One serine gives this site its character: in carrier proteins of this family, it is where the flexible phosphopantetheine arm is attached. The target here is a carrier domain-containing protein from Streptomyces, and the binder is an 82-residue minibinder. Both the structures and the outcomes below are computed, by a model that scores predicted interfaces; nothing here is measured.

The target sequence: MDARDSGVNRAQKQPSDADRLVVVITDAWEQVLGHHDFGLDDWFFDVGGDSLQLIRVHAILSRELPSWNITISDLYTYPSINDLIPVLSKEPEDGSAEEASAHAPA
The starting binder: PPEYSEEELAELSEEDRKKLAILDKFDRLIDEMFREELRELARNGEDPGGKEVIKKLRRRVRKKVLDVFKDPFQEELDKIFQ

Folding the sequences together gives this model.
């Protein structure tokens, strides 16, 4: 079960990363929504957010967390902070999905 | 999904307007599927319940739509970033 560290490594071996993500994402939501009446399991769209505001959140997070390569797709697909953090804890670029040649224009 | 005013749209960069158009497309699809689920409950004589039950249904529908259309959703967004 030593492989558990690699799974937990994305979330647990760096608890300061998860804590930082919570703080930065919460602050970005607050800036864009104009209030702090939400918890970590609330969905952005259930607490007054819309997709235009989500794009503004993405701009903030891209500036504040540039090494995380956060995409608008991540934010849209995982609209609570608690659901988003595990997704962001995967390797930002060097995972399995970022080989772009399959989608190049003809 | 809200209707965005011309002023809101004009404040966005062209890239952000393209992103918003894609998200709006999926917002509307999710809303249509959610409304369809509510109609099915009504046809079966089932009460959708209170806010918590409706919220759970909305979440389930959204997850289903994004799971089914995951690849097209990503492909549309990828076009903007290239």
């Amino acid at each position: 079960m030593d492989a558990r560290d690699s799974g937990v490594n994305r979330a647990q071996k760096q608890p300061s990363d998860a804590d930082r993500l919570v703080v930065v994402i919460t602050d970005a939501w607050e800036q864009v929504l104009g209030h702090h009446d939400f918890g970590l399991d609330d969905w952005f769209f259930d607490v007054g957010g819309d997709s235009l505001q989500l794009i503004r959140v993405h701009a903030i997070l891209s500036r504040e967390l540039p090494s995380w390569n956060i995409t608008i797709s991540d934010l849209y697909t995982y609209p609570s902070i608690n659901d988003l953090i595990p997704v962001l804890s995967k390797e930002p670029e060097d995972g399995s999905a970022e080989e772009a040649s399959a989608h190049a224009p003809a | 999904p809200p209707e965005y005013s011309e002023e809101e749209l004009a404040e966005l960069s062209e890239e952000d307007r393209k992103k918003l158009a894609i998200l709006d497309k999926f917002d509307r699809l999710i809303d249509e599927m959610f409304r369809e689920e509510l109609r099915e409950l009504a046809r079966n004589g089932e009460d959708p319940g209170g806010k918590e039950v409706i919220k759970k249904l909305r979440r389930r529908v959204r997850k289903k739509v994004l799971d089914v259309f995951k690849d097209p959703f990503q492909e549309e967004l990828d076009k903007i970033f290239q």

That serine is the target's S51. Around it lie greasy residues (L52, I55, I72), aromatic ones (W43, F45, Y76) and acids (D46, D50). In the starting model, the binder's helix 2 runs over the middle of this surface. L20 and L23 cover the greasy part, while D27 hydrogen-bonds to S51 and Y76. Helix 3 brings R59 and R62 to W43, and F73 to S73 and Y76. Helix 1 and the loops beside it reach D50, L52 and R56. This starting binder is the first reference, and each step mutates the reference of the moment.

How does the E8D/D27H/D78N mutation alter the interaction between binder and target?

Prediction: the interaction is greatly diminished, so the reference stays. D27, on helix 2, holds S51 and Y76 by hydrogen bonds; H27 loses both and rests against F45 instead. D8, on helix 1, lies more firmly on L52 than E8 does, and position 78 has no steady contact before or after. The binder's D24 picks up a bond to S51, but P2 leaves D50 and Y4 loses its bond to the S51 backbone. A likely reason is the loss of the acid at 27, though three mutations together cannot prove it.

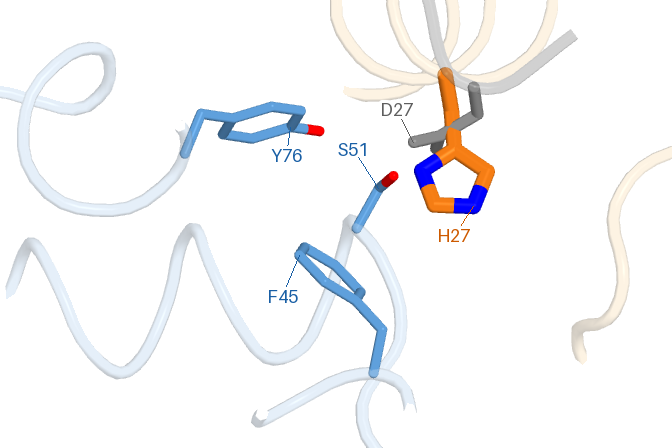
D27H close up, with the old side chain in gray, the new one in orange and target residues F45, S51 and Y76 in blue. Dashes in these pictures mark polar contacts in a single prediction; only those that persist from model to model count as bonds in the text.

Does D27E/R59S/Q74R strengthen how the binder holds onto the target?

Prediction: no, binding gets much weaker, and the reference is unchanged. E27 keeps a hydrogen bond to Y76 but not the one to S51. S59, on helix 3, has only a faint touch on W43 and D46, where R59 lies against W43 and bonds to the D41 backbone. R74, farther along that helix, gains a salt bridge with the target's D74 and a bond to T77. R62 meanwhile lets go of Y76. Perhaps the longer acid at 27 and the short serine at 59 both cost something; the step does not separate them.

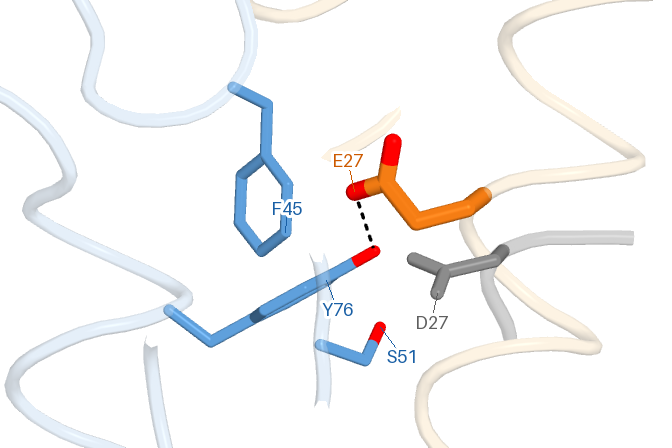
D27E close up, with target residues F45, S51 and Y76.

Would F73V tighten or loosen the grip on the target?

Prediction: neither, likely, and the reference keeps its phenylalanine. Position 73 sits late in helix 3, and V73 touches S73 and Y76 just as F73 does. The one loss is nearby, where the binder's L77 no longer reaches S73. It seems that a smaller nonpolar side chain can do this job about as well as an aromatic ring.

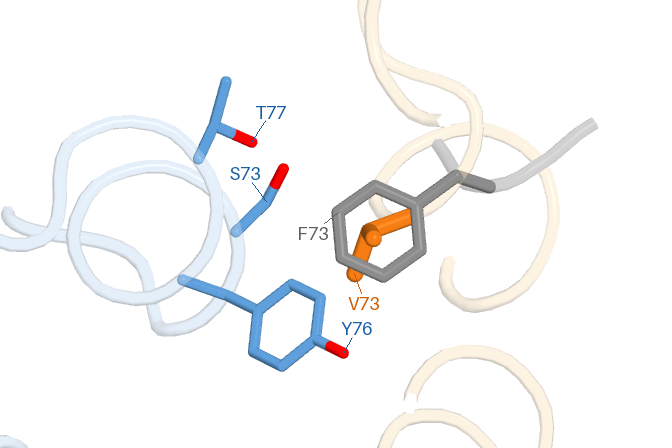
F73V close up, with target residues S73, Y76 and T77.

How does E8W alter the interaction?

Prediction: it is greatly diminished, and E8 stays in the reference. In helix 1, E8 only grazes L52. W8 finds more to touch, lying against V32 and R56, but Y4 gives up both D50 and its bond to the S51 backbone. The bulk of tryptophan may disturb its neighbors here, so that new contacts come at the expense of old ones.

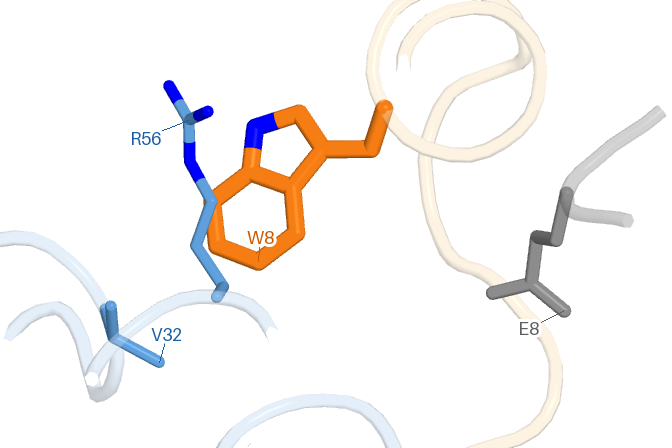
E8W close up, with the old binder laid onto the new pose and target residues V32 and R56.

Does D27H, made alone this time, strengthen the hold on the target?

Prediction: no, binding gets much weaker, and the reference keeps D27. The aspartate bonds to both S51 and Y76, but the model cannot place H27 reliably, so there are no new contacts to compare. With no companions to share the blame, the loss belongs to this one mutation. Histidine is bulkier than aspartate and lacks its negative charge, which probably suits this spot poorly.

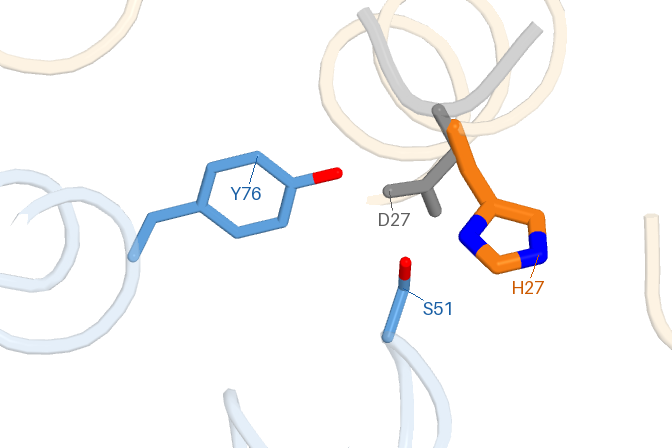
D27H close up, with target residues S51 and Y76.

Would Y4F/D27Y/F73Y tighten or loosen the grip?

Prediction: loosen it, by a large margin, so none of the three is carried forward. In the reference, Y4 touches D50 and L52 and bonds to the S51 backbone, D27 bonds to S51 and Y76, and F73 rests on S73 and Y76. None of the replacements settles into a trustworthy position. Y27 is again large and uncharged where a small acid sat, which may matter most, but the step cannot show that.

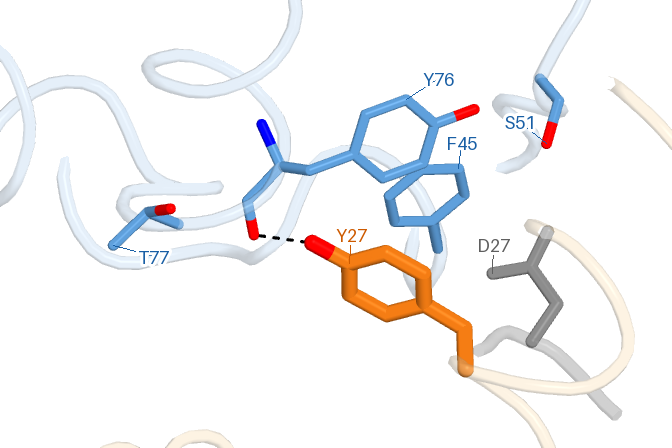
D27Y close up, with target residues F45, S51, Y76 and T77.

How does K55Y/R59T/Q74D, all on helix 3, alter the interaction?

Prediction: it is greatly diminished, and the reference stands. Y55 moves onto W43, whereas K55 has only a light touch on D46. T59 hardly reaches W43 and loses the bond to the D41 backbone, and D74 loses the bond Q74 makes to S73. The whole pose shifts as well: F73 leaves Y76, while the binder's I30 arrives there. Threonine is probably too short for position 59, though the shift blurs any single cause.

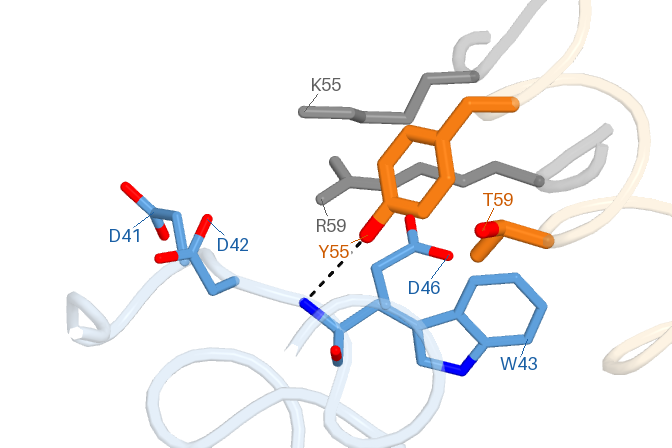
K55Y and R59T close up, with target residues D41, D42, W43 and D46.

Does E75F/F81W/Q82Y, at the binder's far end, strengthen its hold?

Prediction: no, binding gets weaker, and the reference is kept. None of the three original residues has a steady contact. W81 gains I72 and S73, while F75 and Y82 gain nothing. As the pose shifts, F73 loses S73 and Y76, and Q74 loses its bond to S73. Large aromatics at the end of helix 3 may pull the binder away from contacts it already has.

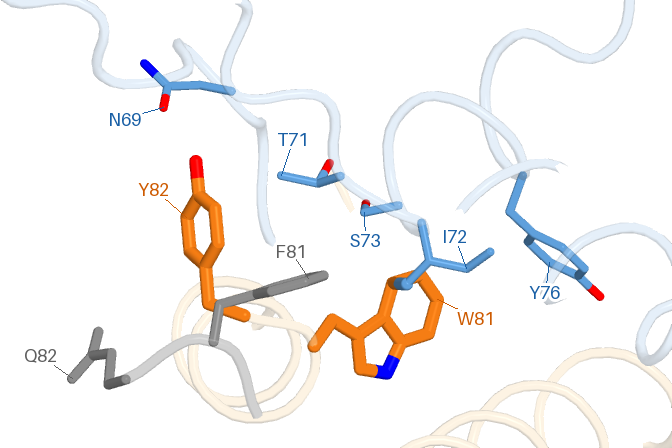
F81W and Q82Y close up, with the old binder laid onto the new pose and target residues N69, T71, I72, S73 and Y76.

Would L12V/D27N/R59Q tighten or loosen the grip?

Prediction: loosen it, and strongly, so the reference does not change. V12, in the loop between helices 1 and 2, stays on L52. N27 keeps every contact listed for D27, including both hydrogen bonds. Q59 has no steady contact, the salt bridge from E11 to R56 disappears, and P2 leaves D50, although K55 gains a salt bridge with D42. Asparagine is close to aspartate in size but carries no charge, so the charge itself may count at 27. The contacts alone do not settle it.

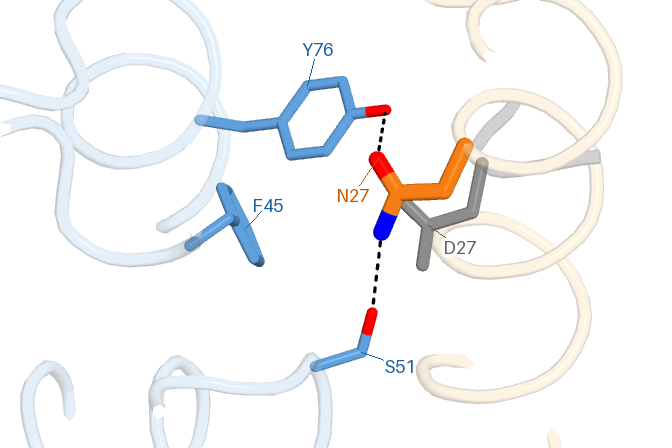
D27N close up, with target residues F45, S51 and Y76.

How does R59Q, on its own, alter the interaction?

Prediction: it is enhanced, and R59Q becomes part of the reference. Q59 still lies against W43, but it exchanges the arginine's bond to the D41 backbone for a hydrogen bond to D46. Glutamine is polar and long enough to serve both neighbors, which may be why it does well where serine and threonine, in mixed company, did not. In the previous step the same mutation came with L12V and D27N, so one or both of those probably carried the cost.

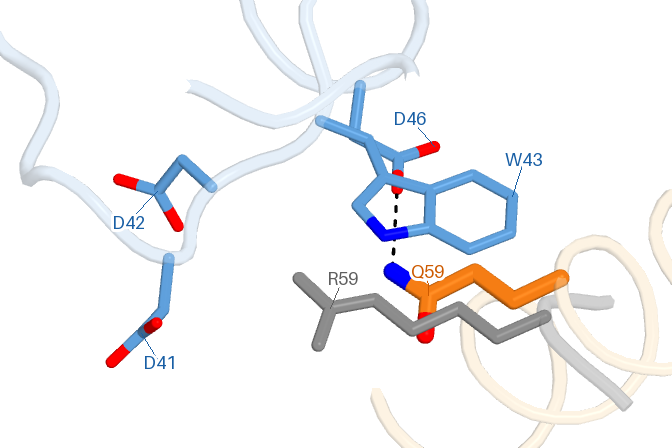
R59Q close up, with target residues D41, D42, W43 and D46.

Does L23Y strengthen how the binder holds on?

Prediction: no, binding gets much weaker, and L23 remains in the reference. This helix 2 leucine sits among S51, I55, I72 and Y76, and its backbone bonds to Y76. The model finds no dependable position for Y23. A tyrosine is larger and more polar than leucine, so it probably does not fit this mostly greasy pocket.

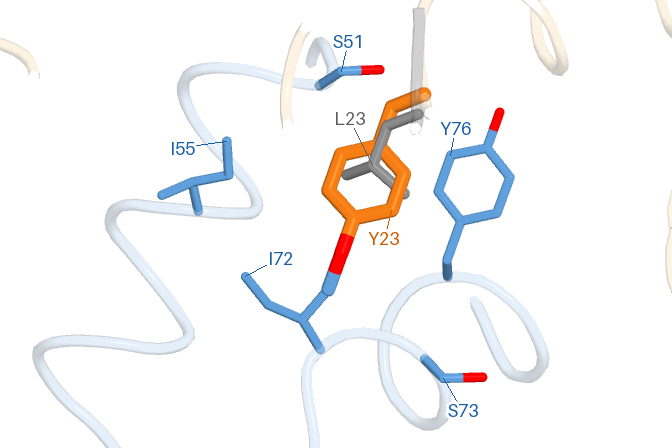
L23Y close up, with target residues S51, I55, I72, S73 and Y76.

Would E8I/L20M/L66M tighten or loosen the grip?

Prediction: loosen it, by a wide margin, and the reference is untouched. In the current reference E8 rests on L52, and I8 nearly loses that contact. M20, on helix 2, keeps L52 and I55 but drops S51. M66, on helix 3, keeps Y76 and adds T77. Elsewhere D16 leaves I55 and D27 loses its bond to S51, while K63 gains a salt bridge with D83. Methionine is more flexible than leucine and may hold these greasy contacts less firmly, but no single mutation can be blamed.

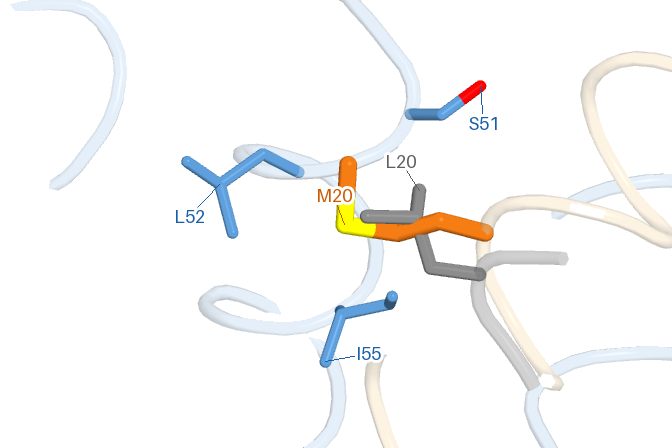
L20M close up, with target residues S51, L52 and I55.

How does K19S/F26Y/F73L alter the interaction?

Prediction: it is enhanced, and all three mutations join R59Q in the reference. The contacts change modestly. S19, on helix 2, grazes I55 and I72 much as K19 did, without the touch on H58. Y26 stays against Y76, and L73 keeps Y76 but gives up S73. Nearby, K70 gains T77, and Q74 touches S73 without bonding to it. L23 loses its backbone bond to Y76. These contacts do not clearly explain the gain, and it belongs to the trio, not to any one member.

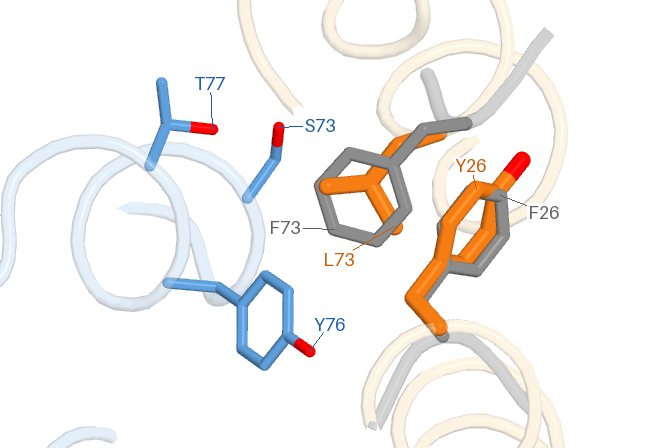
F73L and F26Y close up, with target residues S73, Y76 and T77.

Does E8R strengthen the hold on the target?

Prediction: no, binding stays roughly where it was, and the reference keeps E8. R8 remains on L52 and adds a salt bridge with D50, a natural partner for a positive charge. The contacts do not show why that extra pairing brings no predicted gain. One possibility is that a charge pair counts for little at this position.

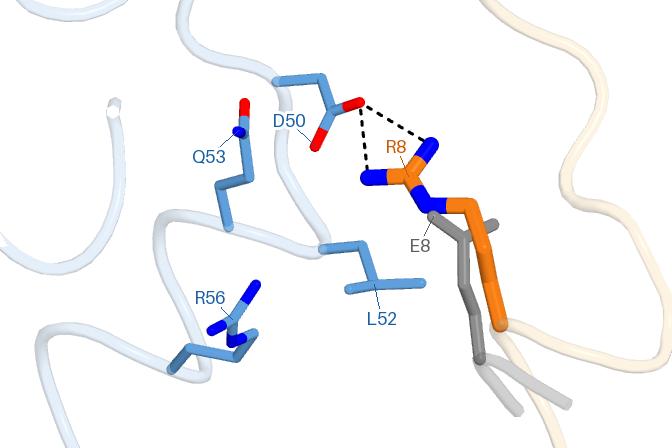
E8R close up, with target residues D50, L52, Q53 and R56.

Would E8F/L20V/K55E tighten or loosen the grip?

Prediction: loosen it, and the reference holds. F8 touches L52 and adds R56. V20 keeps S51 and L52 but no longer reaches I55, as might be expected of a shorter side chain. At position 55, a lysine lying against D46 becomes a glutamate, which puts two negative charges close together. That repulsion is a plausible cost, though the other two mutations may share it. D24 gains a bond to S51, and P2 leaves D50.

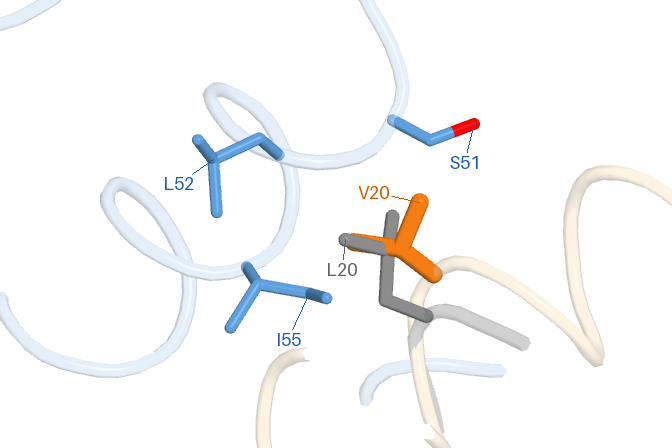
L20V close up, with target residues S51, L52 and I55.

How does E14G/R62H/Q74R alter the interaction?

Prediction: it is left about unaltered, so the reference does not move. H62, on helix 3, keeps the arginine's contacts with W43, F45 and Y76, including the bond to the Y76 backbone, and adds P79. R74 stays on S73 and gains a salt bridge with the target's D74. Position 14 has no steady contact either way. Histidine, also polar and able to hydrogen-bond, seems an acceptable stand-in for arginine at 62, at least in this company.

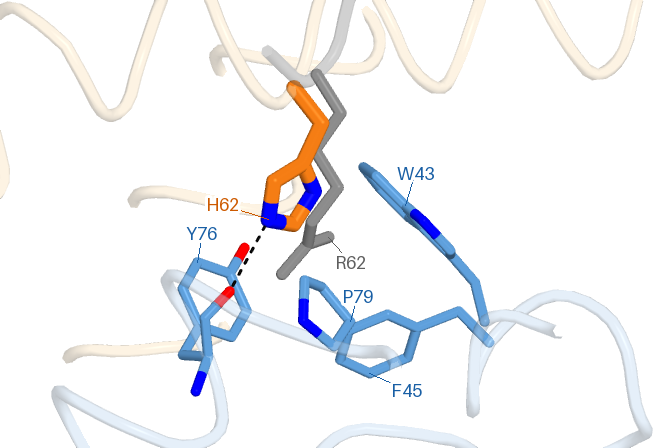
R62H close up, with target residues W43, F45, Y76 and P79.

Does L66F strengthen how the binder holds on?

Prediction: no, binding gets weaker, and L66 stays in the reference. This helix 3 leucine lies against Y76. F66 does the same and reaches T77 too, so the list of contacts grows while the predicted binding falls. The contacts do not explain this; a bulkier ring may simply fit less well here.

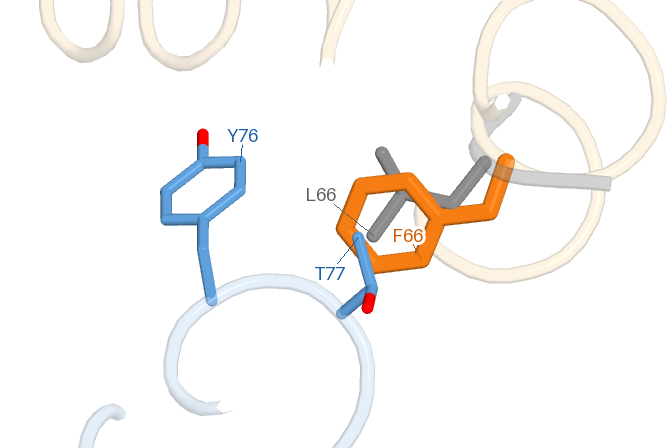
L66F close up, with target residues Y76 and T77.

Would E8S/L20E/R62F tighten or loosen the grip?

Prediction: loosen it, by a large margin, and the reference is retained. S8 loses L52. E20 still touches L52 and I55 but drops S51, and it sets a negative charge against greasy residues, a likely penalty. F62 keeps W43, F45 and Y76 and adds P79, but without the arginine's bond to the Y76 backbone. P2 also leaves D50, and Y4 leaves L52. The three mutations cannot be weighed separately.

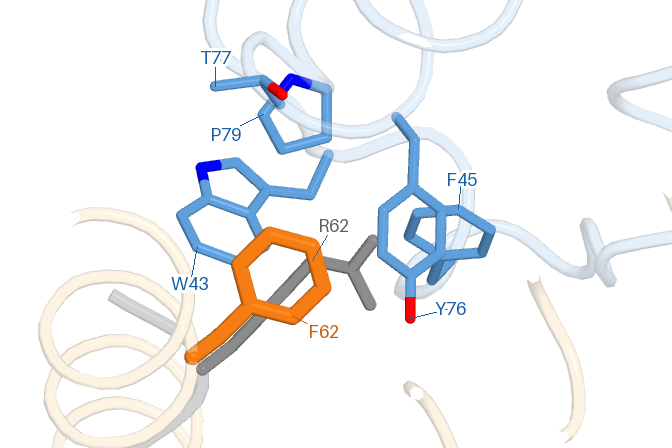
R62F close up, with target residues W43, F45, Y76, T77 and P79.

The overall best is therefore the reference reached with K19S/F26Y/F73L on top of R59Q, and it is predicted to bind better than the starting binder.

The final binder: PPEYSEEELAELSEEDRKSLAILDKYDRLIDEMFREELRELARNGEDPGGKEVIKKLRQRVRKKVLDVFKDPLQEELDKIFQ

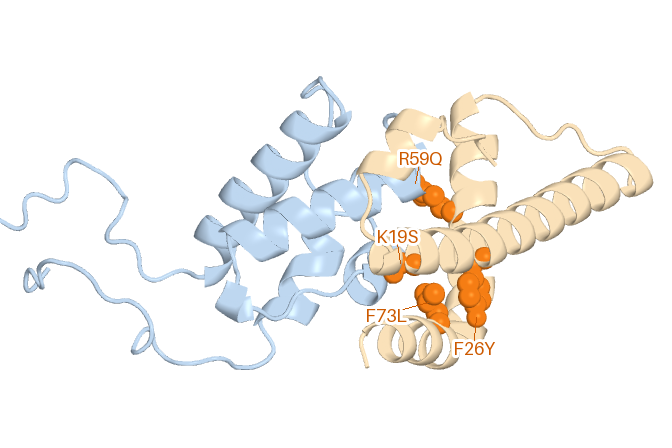
The whole final complex, with the target in pale blue, the binder in pale orange and the side chains that differ from the start shown as orange spheres.

What does this target want from a binder? The predictions favor an aspartate at position 27, facing S51 and Y76. Histidine alone costs a great deal there, and glutamate, asparagine and tyrosine all appear in groups that do badly, so both the size and the charge of the side chain seem to matter.

Beside it, position 23 calls for leucine among I55, I72 and Y76, since tyrosine alone is strongly unfavorable. Position 20 probably wants leucine too: methionine, valine and glutamate all come with losses, though always in company. At 66, leucine against Y76 is favored over phenylalanine, and methionine also sits in a losing group.

Around W43 and D46, position 59 does best with glutamine, the one change there tested alone. Serine and threonine look too short, with the caution that both were tried in groups. Position 55 probably suits a lysine near D46 better than a glutamate. At 62, a side chain that can hydrogen-bond to the Y76 backbone looks useful: arginine does this, and histidine passes in a group.

Other places are more forgiving. Position 73 accepts valine with little change, and leucine belongs to a trio that improves the prediction. Position 8 tolerates arginine but not tryptophan. E11, which pairs with R56, and L77, which lies on I72 and S73, were never mutated, so their importance is only suggested by their contacts.

What to avoid, then, is bulk or lost charge at 27, a larger aromatic at 23 or 66, and probably a charge among the greasy residues at 20. Be wary, too, of counting contacts: W8 and F66 both gain some, and both are predicted to bind less well.